A nanobody against an Oryzias pyrin domain-containing protein

The surface covered by this nanobody lies mostly on the helices of a pyrin domain-containing protein from the fish genus Oryzias, with a little loop near the start of the chain. It mixes charged side chains with hydrophobic and aromatic ones.

The target: HGIIRDEREDPPKVLLEILYSLGNENFKNFIWHVTNGGFLERFPTIPPFKLEDKRREETVTVMFQSYSVHTLKVTKIVLQEMSEYNLVDKYLTDLPEIPGE

The starting nanobody: QVQLVESGGGLVQAGGSLRLSCAVSGRTSNVLATGWFRQAPGKEREFVATIARFGDDTLYADSVKGRFTISRDTAKNMVFLQMNSLKIEDTALYYCAVKSFTFSGGILRILEYKYWGQGTQVTVSS

Backbone model:
């Protein structure tokens, strides 16, 4: 087992850094995928009014309110659909297994 | 609980140079940017320069563009302001400050420059 550290348990920072790494056009595409993505079979899409015209930091809040512990998994799925493989490799390679509820 | 300590101020002739340092300590994991601000006696505090924690994005006040350079040493948690071609109007108390975030109750909030150092005096003489 590896040592658990505060940085490995700070998913909102990871998501914020990912969203700031996206240019404005790719940020809009990210929002479109989260609000309209049929590929999120297990995860409901977020109603568009909650994310329409929101800044990146507000988007982090809405994502965590919608997906809770699954937020980074959903982010990975969206980024893969967008072919943002470099961001996935940099931030999301070793996501922890989410315990069943 | 971020702590900031400025150093490197002093007396310098117009046209000279100084390098200011900002040591950042405490809980730095939530820092998004570090900035330099200045305040001359009887005036409001004004923005000088910022550098983002992620990427190398910098922003400068128009009054210092081309003369001042902000930089960062991430390994040492240090931010620097190189001030060249100094003018009498650059005389001020210089502060560093951080922009950070909190995440509590599922809400991310941006803290716009809530943590400040004590300041370091720069005096430019003719």
């Amino acid at each position: 087992h590896g040592i658990i550290r505060d940085e490995r348990e700070d998913p909102p920072k990871v998501l914020l850094e990912i969203l700031y790494s996206l240019g404005n056009e790719n940020f809009k595409n990210f929002i479109w995928h989260v609000t309209n993505g049929g590929f999120l079979e297990r995860f409901p899409t977020i109603p568009p009014f909650k994310l329409e015209d929101k800044r990146r930091e507000e988007t982090v809040t809405v994502m965590f309110q919608s997906y809770s512990v699954h937020t980074l998994k959903v982010t990975k799925i969206v980024l893969q659909e967008m072919s943002e493989y470099n961001l996935v490799d940099k931030y999301l390679t070793d996501l922890p297994e989410i315990p069943g509820e | 609980q971020v702590q900031l300590v400025e150093s490197g101020g002093g007396l310098v002739q117009a046209g000279g140079s100084l390098r200011l340092s900002c040591a950042v300590s405490g809980r730095t994991s939530n820092v998004l940017a570090t900035g330099w601000f200045r305040q001359a006696p009887g005036k409001e505090r004004e923005f000088v320069a910022t550098i983002a924690r992620f990427g190398d994005d910098t922003l400068y006040a128009d009054s210092v563009k081309g003369r001042f350079t902000i930089s960062r040493d991430t390994a040492k948690n240090m931010v620097f302001l190189q001030m060249n071609s100094l003018k009498i109007e650059d005389t001020a108390l210089y502060y560093c400050a951080v922009k950070s975030f909190t995440f509590s109750g599922g809400i991310l909030r941006i803290l716009e420059y809530k943590y400040w150092g004590q300041g370091t005096q720069v005096t430019v003489s003719s």

Residues are numbered sequentially along each chain, without an antibody numbering scheme. Structures and binding outcomes alike were computed, not measured. Each step changed the working design, meaning the best nanobody so far, and was compared with it. The starting nanobody had no reliable modeled position on the target.

The first step made G106Y, I107Y and I110R in the binding loop CDR3, and computed binding went down. These substitutions added aromatic bulk and a positive charge, but the nanobody's placement stayed uncertain. They were dropped.

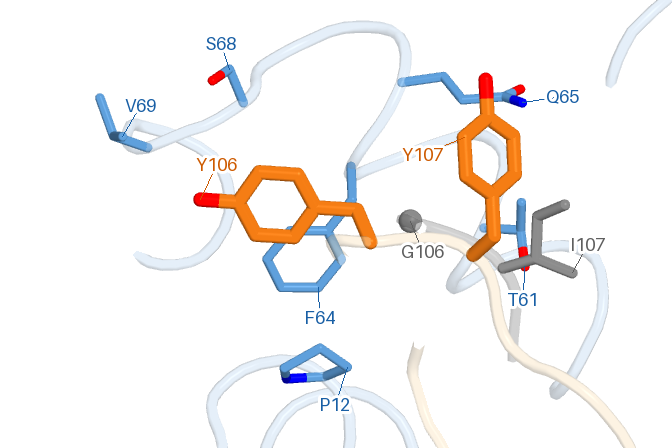
G106Y and I107Y near target Pro12, Thr61, Phe64 and Gln65, with old side chains gray, new ones orange and target residues blue. Throughout, dashed lines are the polar contacts of just the one model drawn; a bond that most other predictions lack is treated as absent in the text.

F101E, G106L and L108S, also in CDR3, were predicted to weaken binding and were not kept. Two hydrophobic side chains became polar and a glycine became leucine, with no trustworthy contacts to explain the result.

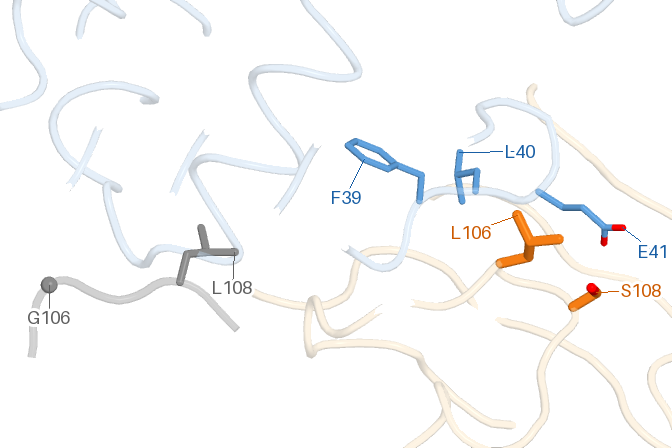
L108S and G106L near target Phe39, Leu40 and Glu41, with the old binder overlaid on the new pose.

With I107V alone, computed binding stayed about the same. The valine, one carbon smaller than isoleucine, could be placed against target Thr61, whose methyl group offers a small nonpolar contact. With no clear gain, the starting nanobody remained the working design.

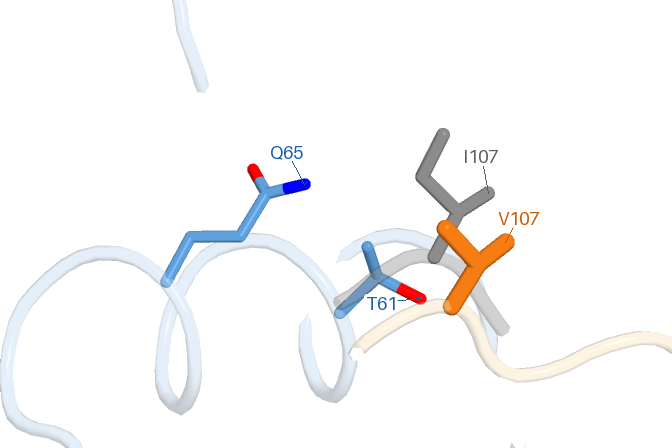
I107V beside target Thr61 and Gln65.

The next step combined S29R in CDR1 with I107W and L108E in CDR3, and was predicted to destabilize the complex. Two new charges and a large ring left the binding position unresolved, and the variant was set aside.

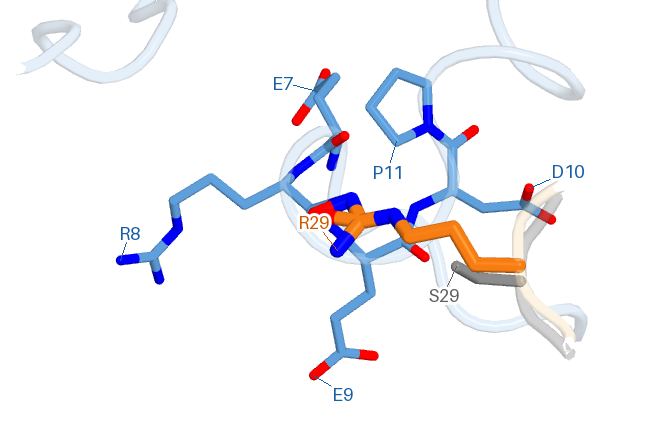
S29R near target Glu7 through Pro11, with the old binder superimposed on the new pose.

For S100R, R109Y and L111I, computed binding went down. The set in effect moved a positive charge along CDR3 and added a tyrosine. It gave no dependable pose and was discarded.

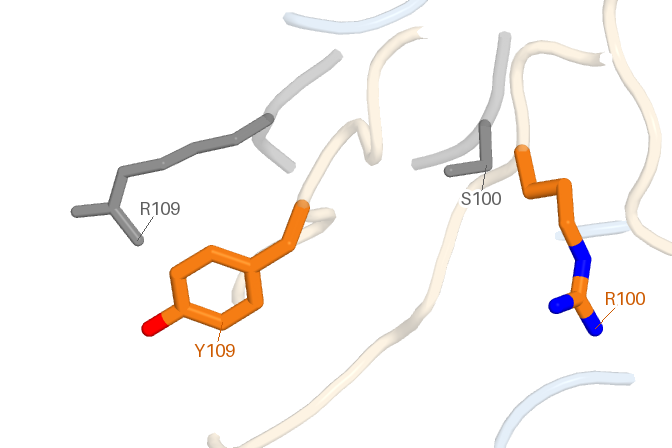
S100R and R109Y, with no target residue close enough to draw.

G106S, I107G and K114H were predicted to weaken binding, so the working design stood. They shifted a flexible glycine one place along CDR3 and removed a hydrophobic side chain and a lysine, without settling where the nanobody sat.

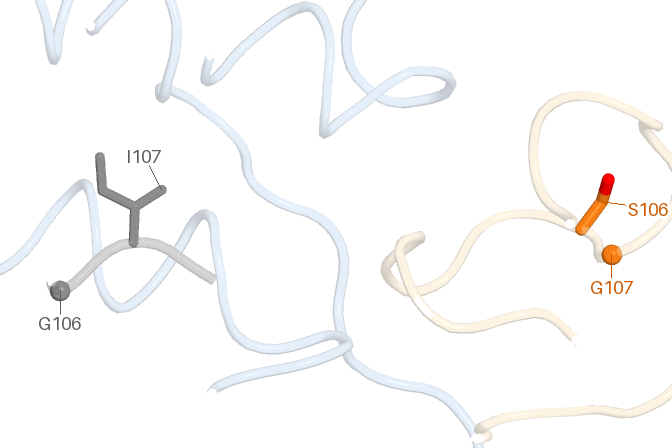
G106S and I107G, with the old binder overlaid on the new pose and no target residue within drawing range.

After F103Y, G106S and L108F, computed binding fell. Two hydroxyl groups and an extra ring in CDR3 produced no contacts firm enough to interpret. None of these substitutions was retained.

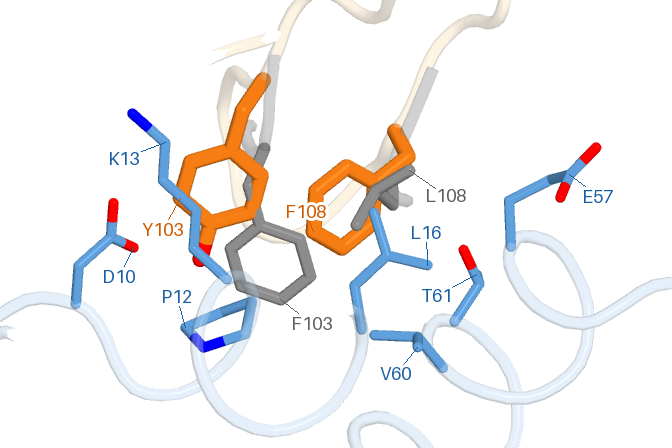
L108F and F103Y near target Pro12, Lys13, Leu16, Glu57, Val60 and Thr61.

F54V in CDR2, together with I107T and L108K, was predicted to destabilize the complex and was dropped. A ring was lost and two neighboring CDR3 residues became polar, but the uncertain model could not separate these effects.

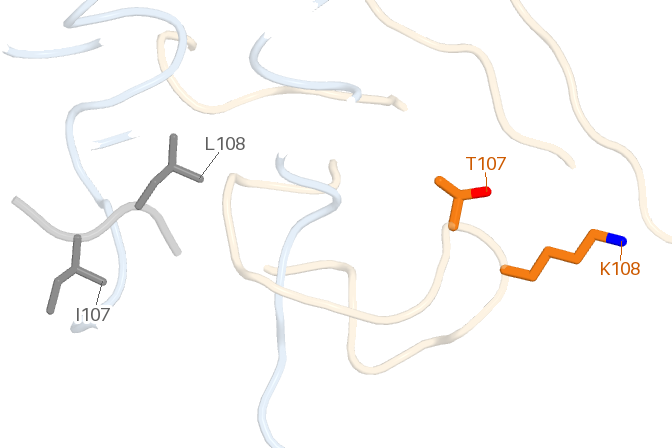
L108K and I107T, with the old binder laid over the new pose and no target residue nearby.

Next came F103G, G106P and I107F, and computed binding went down. Glycine loosens a backbone and proline restricts it, so CDR3 may have changed shape, though no reliable pose emerged. The working design was unchanged.

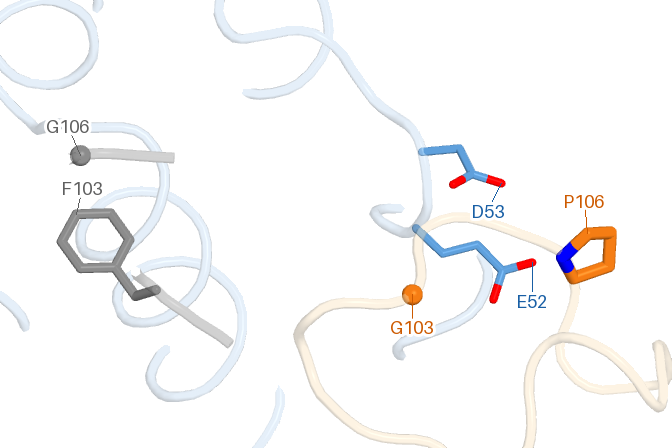
F103G and G106P near target Glu52 and Asp53, with the old binder overlaid on the new pose.

The combination of F54N, I107Y and L108N was predicted to weaken binding. Polar amides replaced hydrophobic side chains in CDR2 and CDR3, and the interface remained undefined. This variant was also left behind.

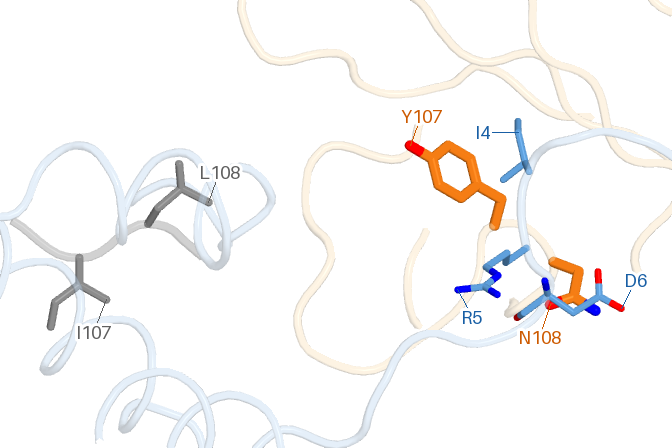
L108N and I107Y near target Ile4, Arg5 and Asp6, with the old binder superimposed on the new pose.

Computed binding went down with L32R, F54Y and F103M, one substitution in each CDR. The first put a charge in place of a leucine, but without a credible placement it could not be singled out. The set was not kept.

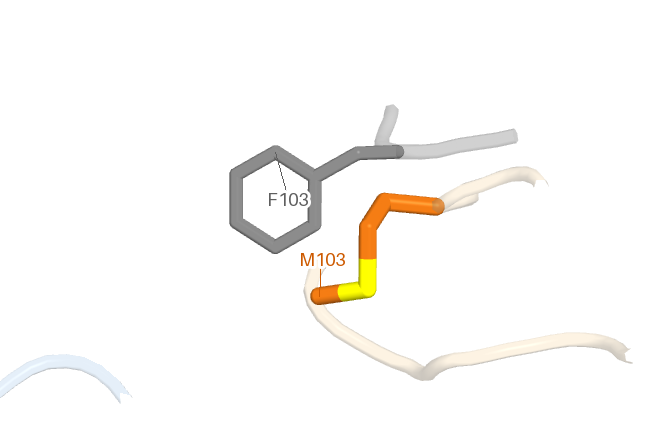
F103M, with the old binder overlaid on the new pose and no target residue close enough to show.

F54I, F101A and F103L were predicted to destabilize the complex and were discarded. Each exchanged a phenylalanine for a smaller aliphatic side chain. Lost packing surface could have mattered, but the pose was too doubtful to tell.

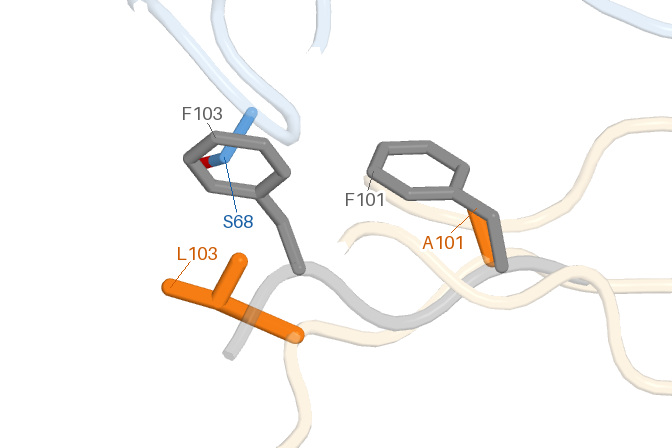
F103L and F101A near target Ser68, with the old binder laid over the new pose.

When F54Y, G106N and L108I were made together, computed binding dropped. These fairly modest changes to CDR2 and CDR3 again gave no dependable contacts, and the starting sequence stayed in place.

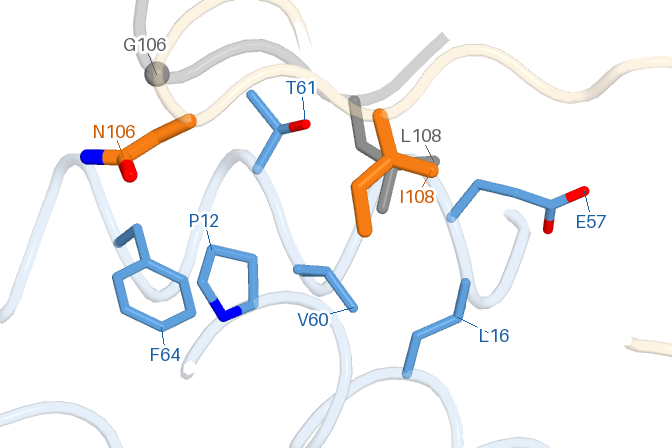
L108I and G106N near target Pro12, Leu16, Glu57, Val60, Thr61 and Phe64.

R53F, a single substitution in CDR2, was predicted to strengthen binding greatly and became the working design. The nanobody now had a defined pose. Its Phe54 lay against target Glu17 and Tyr20, while CDR1 reached target Lys13 and the loop before it. Yet the nanobody's new Phe53 made no consistent contact with the target, so direct contacts do not explain the gain. Trading a flexible, charged arginine for a hydrophobic ring may have helped organize the binding loops.

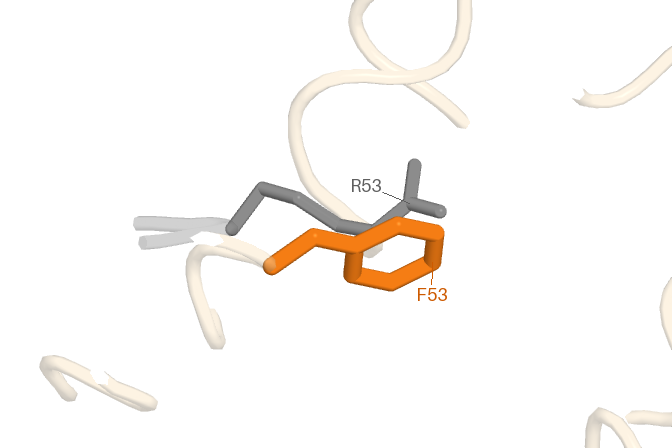
R53F, with no target residue near enough to draw.

With S29A and N30R in CDR1 and F54V in CDR2, computed binding went up, and all were carried forward. The nanobody's Ser29 had rested against target Arg5 and hydrogen bonded to Glu9 and the Asp6 backbone. Ala29 kept only the position's backbone hydrogen bond to target Lys13. Where Asn30 had leaned on target Glu9, Arg30 formed a salt bridge with target Asp10, pairing opposite charges. The smaller Val54 still touched target Glu17 and Tyr20 and added Ser21.

The pose shifted as well. The nanobody's Phe101 left target Glu9 and gained Leu16, a better chemical match for its ring. Binder Arg27 lost its salt bridge to target Asp6, and binder Val31 lost a backbone hydrogen bond to target Lys13. Closer packing on the helix plus the new charge pair apparently outweighed those losses, though no single substitution can take the credit.

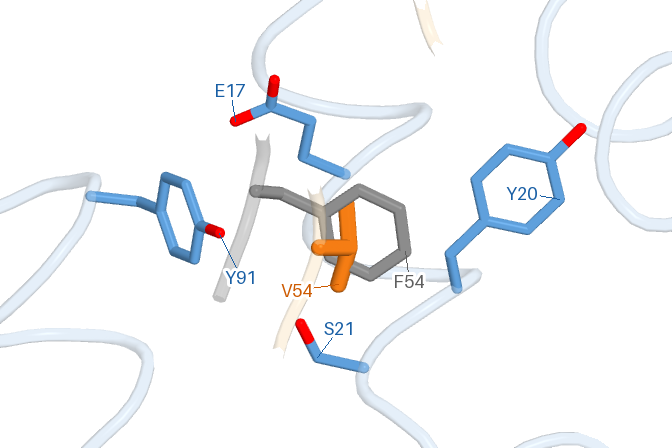
F54V beside target Glu17, Tyr20, Ser21 and Tyr91.

D57I in CDR2, with I107V and I110L in CDR3, was predicted to stabilize the complex, and this became the working design. Binder position 57 had no persistent target contact before or after. Val107 sat against target Thr61 and Leu110 against target Glu57, just as the isoleucines had, so the contacts leave the improvement unexplained. A subtler fit or the removal of a negative charge near an acidic surface might have contributed. I107V alone had made little difference, although that was in the starting nanobody.

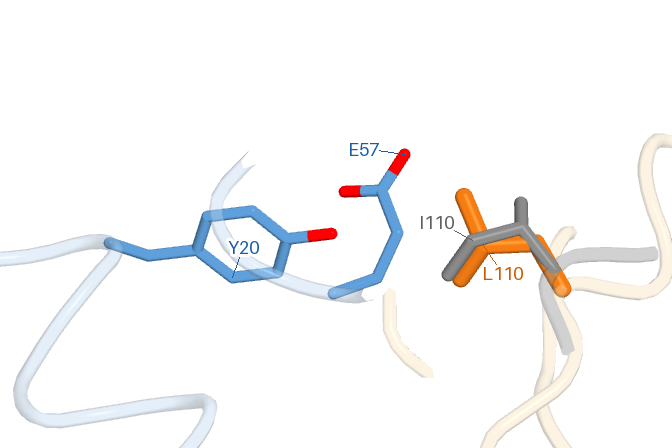
I110L beside target Tyr20 and Glu57.

A29S, R30N and V54F restored the original residues at those positions, and computed binding went down sharply. Ser29 held the backbone hydrogen bond to target Lys13 but did not recover its former loop contacts. Asn30 had no stable partner in place of the salt bridge to target Asp10, and Phe54 touched only target Tyr20, giving up Glu17 and Ser21. The pose moved, and the nanobody's Phe101 lost target Leu16. The reversal was discarded, and it supported the value of Ala29, Arg30 and Val54 as a group.

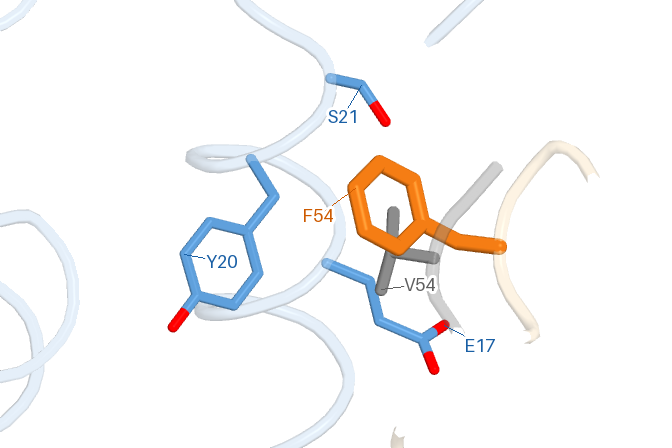
V54F beside target Glu17, Tyr20 and Ser21.

On its own, F101V was predicted to weaken binding severely and was not kept. The nanobody's Phe101 had packed against target Lys13 and Leu16, and with valine there was no longer a reliable pose. A broad ring can cover both a leucine and the hydrocarbon stem of a lysine. Valine is also hydrophobic, but was probably too short for the job.

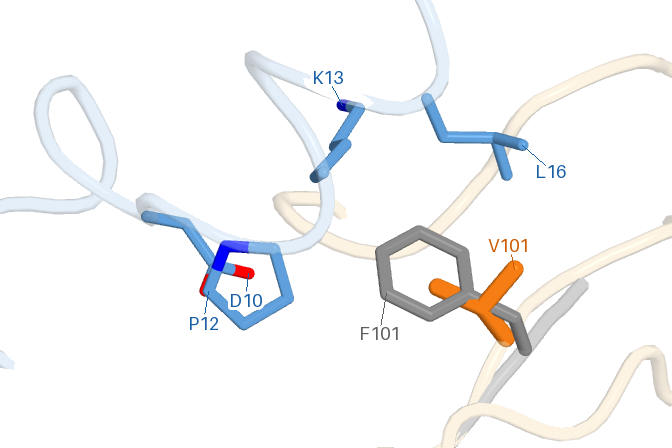
F101V near target Asp10, Pro12, Lys13 and Leu16.

L110K was predicted to destabilize the complex substantially, and the working design was retained. The nanobody's Leu110 had lain against target Glu57, so a lysine might seem a natural salt bridge partner. Instead, the placement of the whole nanobody became uncertain. Since isoleucine and leucine both made this contact, the position probably calls for nonpolar packing along the glutamate's stem, where a charged group could be costly to bury.

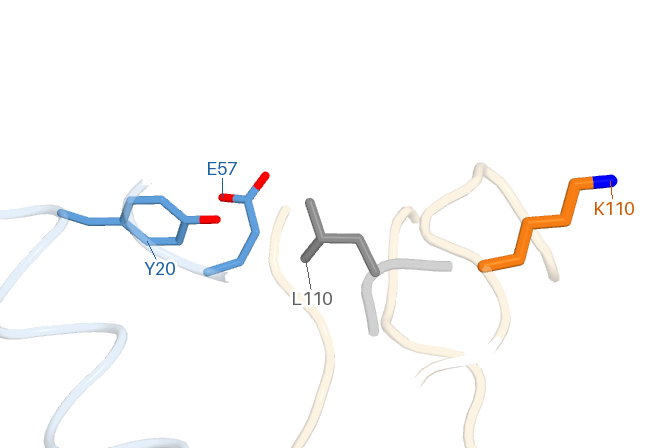
L110K near target Tyr20 and Glu57, with the variant overlaid on the earlier design's pose.

The best design overall carried S29A, N30R, R53F, F54V, D57I, I107V and I110L. Its computed binding was far stronger than that of the starting nanobody, with moderate confidence in the modeled interface.

The final sequence: QVQLVESGGGLVQAGGSLRLSCAVSGRTARVLATGWFRQAPGKEREFVATIAFVGDITLYADSVKGRFTISRDTAKNMVFLQMNSLKIEDTALYYCAVKSFTFSGGVLRLLEYKYWGQGTQVTVSS

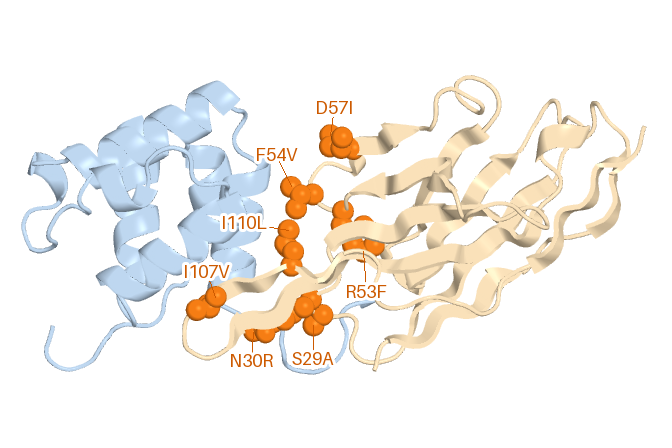
The final complex, with the target pale blue, the binder pale orange and side chains that differ from the start as orange spheres.

For this target, the predictions favor hydrophobic coverage of the helices. Target Leu16 gathers the nanobody's Leu32, Phe101 and Leu108. Phe101 also covers target Lys13, Leu32 reaches target Tyr20, and Leu108 packs against target Glu57 and Val60 while making a backbone hydrogen bond to Thr61. Binder Phe103 meets target Pro12 and Phe64. Leu32, Phe103 and Leu108 were never changed alone, so the case for them rests mainly on their contacts.

Around that center, the predictions favor aliphatic side chains: Val54 on target Glu17, Tyr20 and Ser21, valine or isoleucine at 107 on target Thr61, and Leu110 on target Glu57. Val54 was favored as a set with Ala29, whose backbone bonds to target Lys13, and Arg30, which pairs with target Asp10. Phenylalanine is preferred to arginine at binder position 53, even without a steady contact. The changes they argue against most clearly are shrinking Phe101 to valine, undoing the set at 29, 30 and 54, and putting lysine at 110 simply because a glutamate is nearby.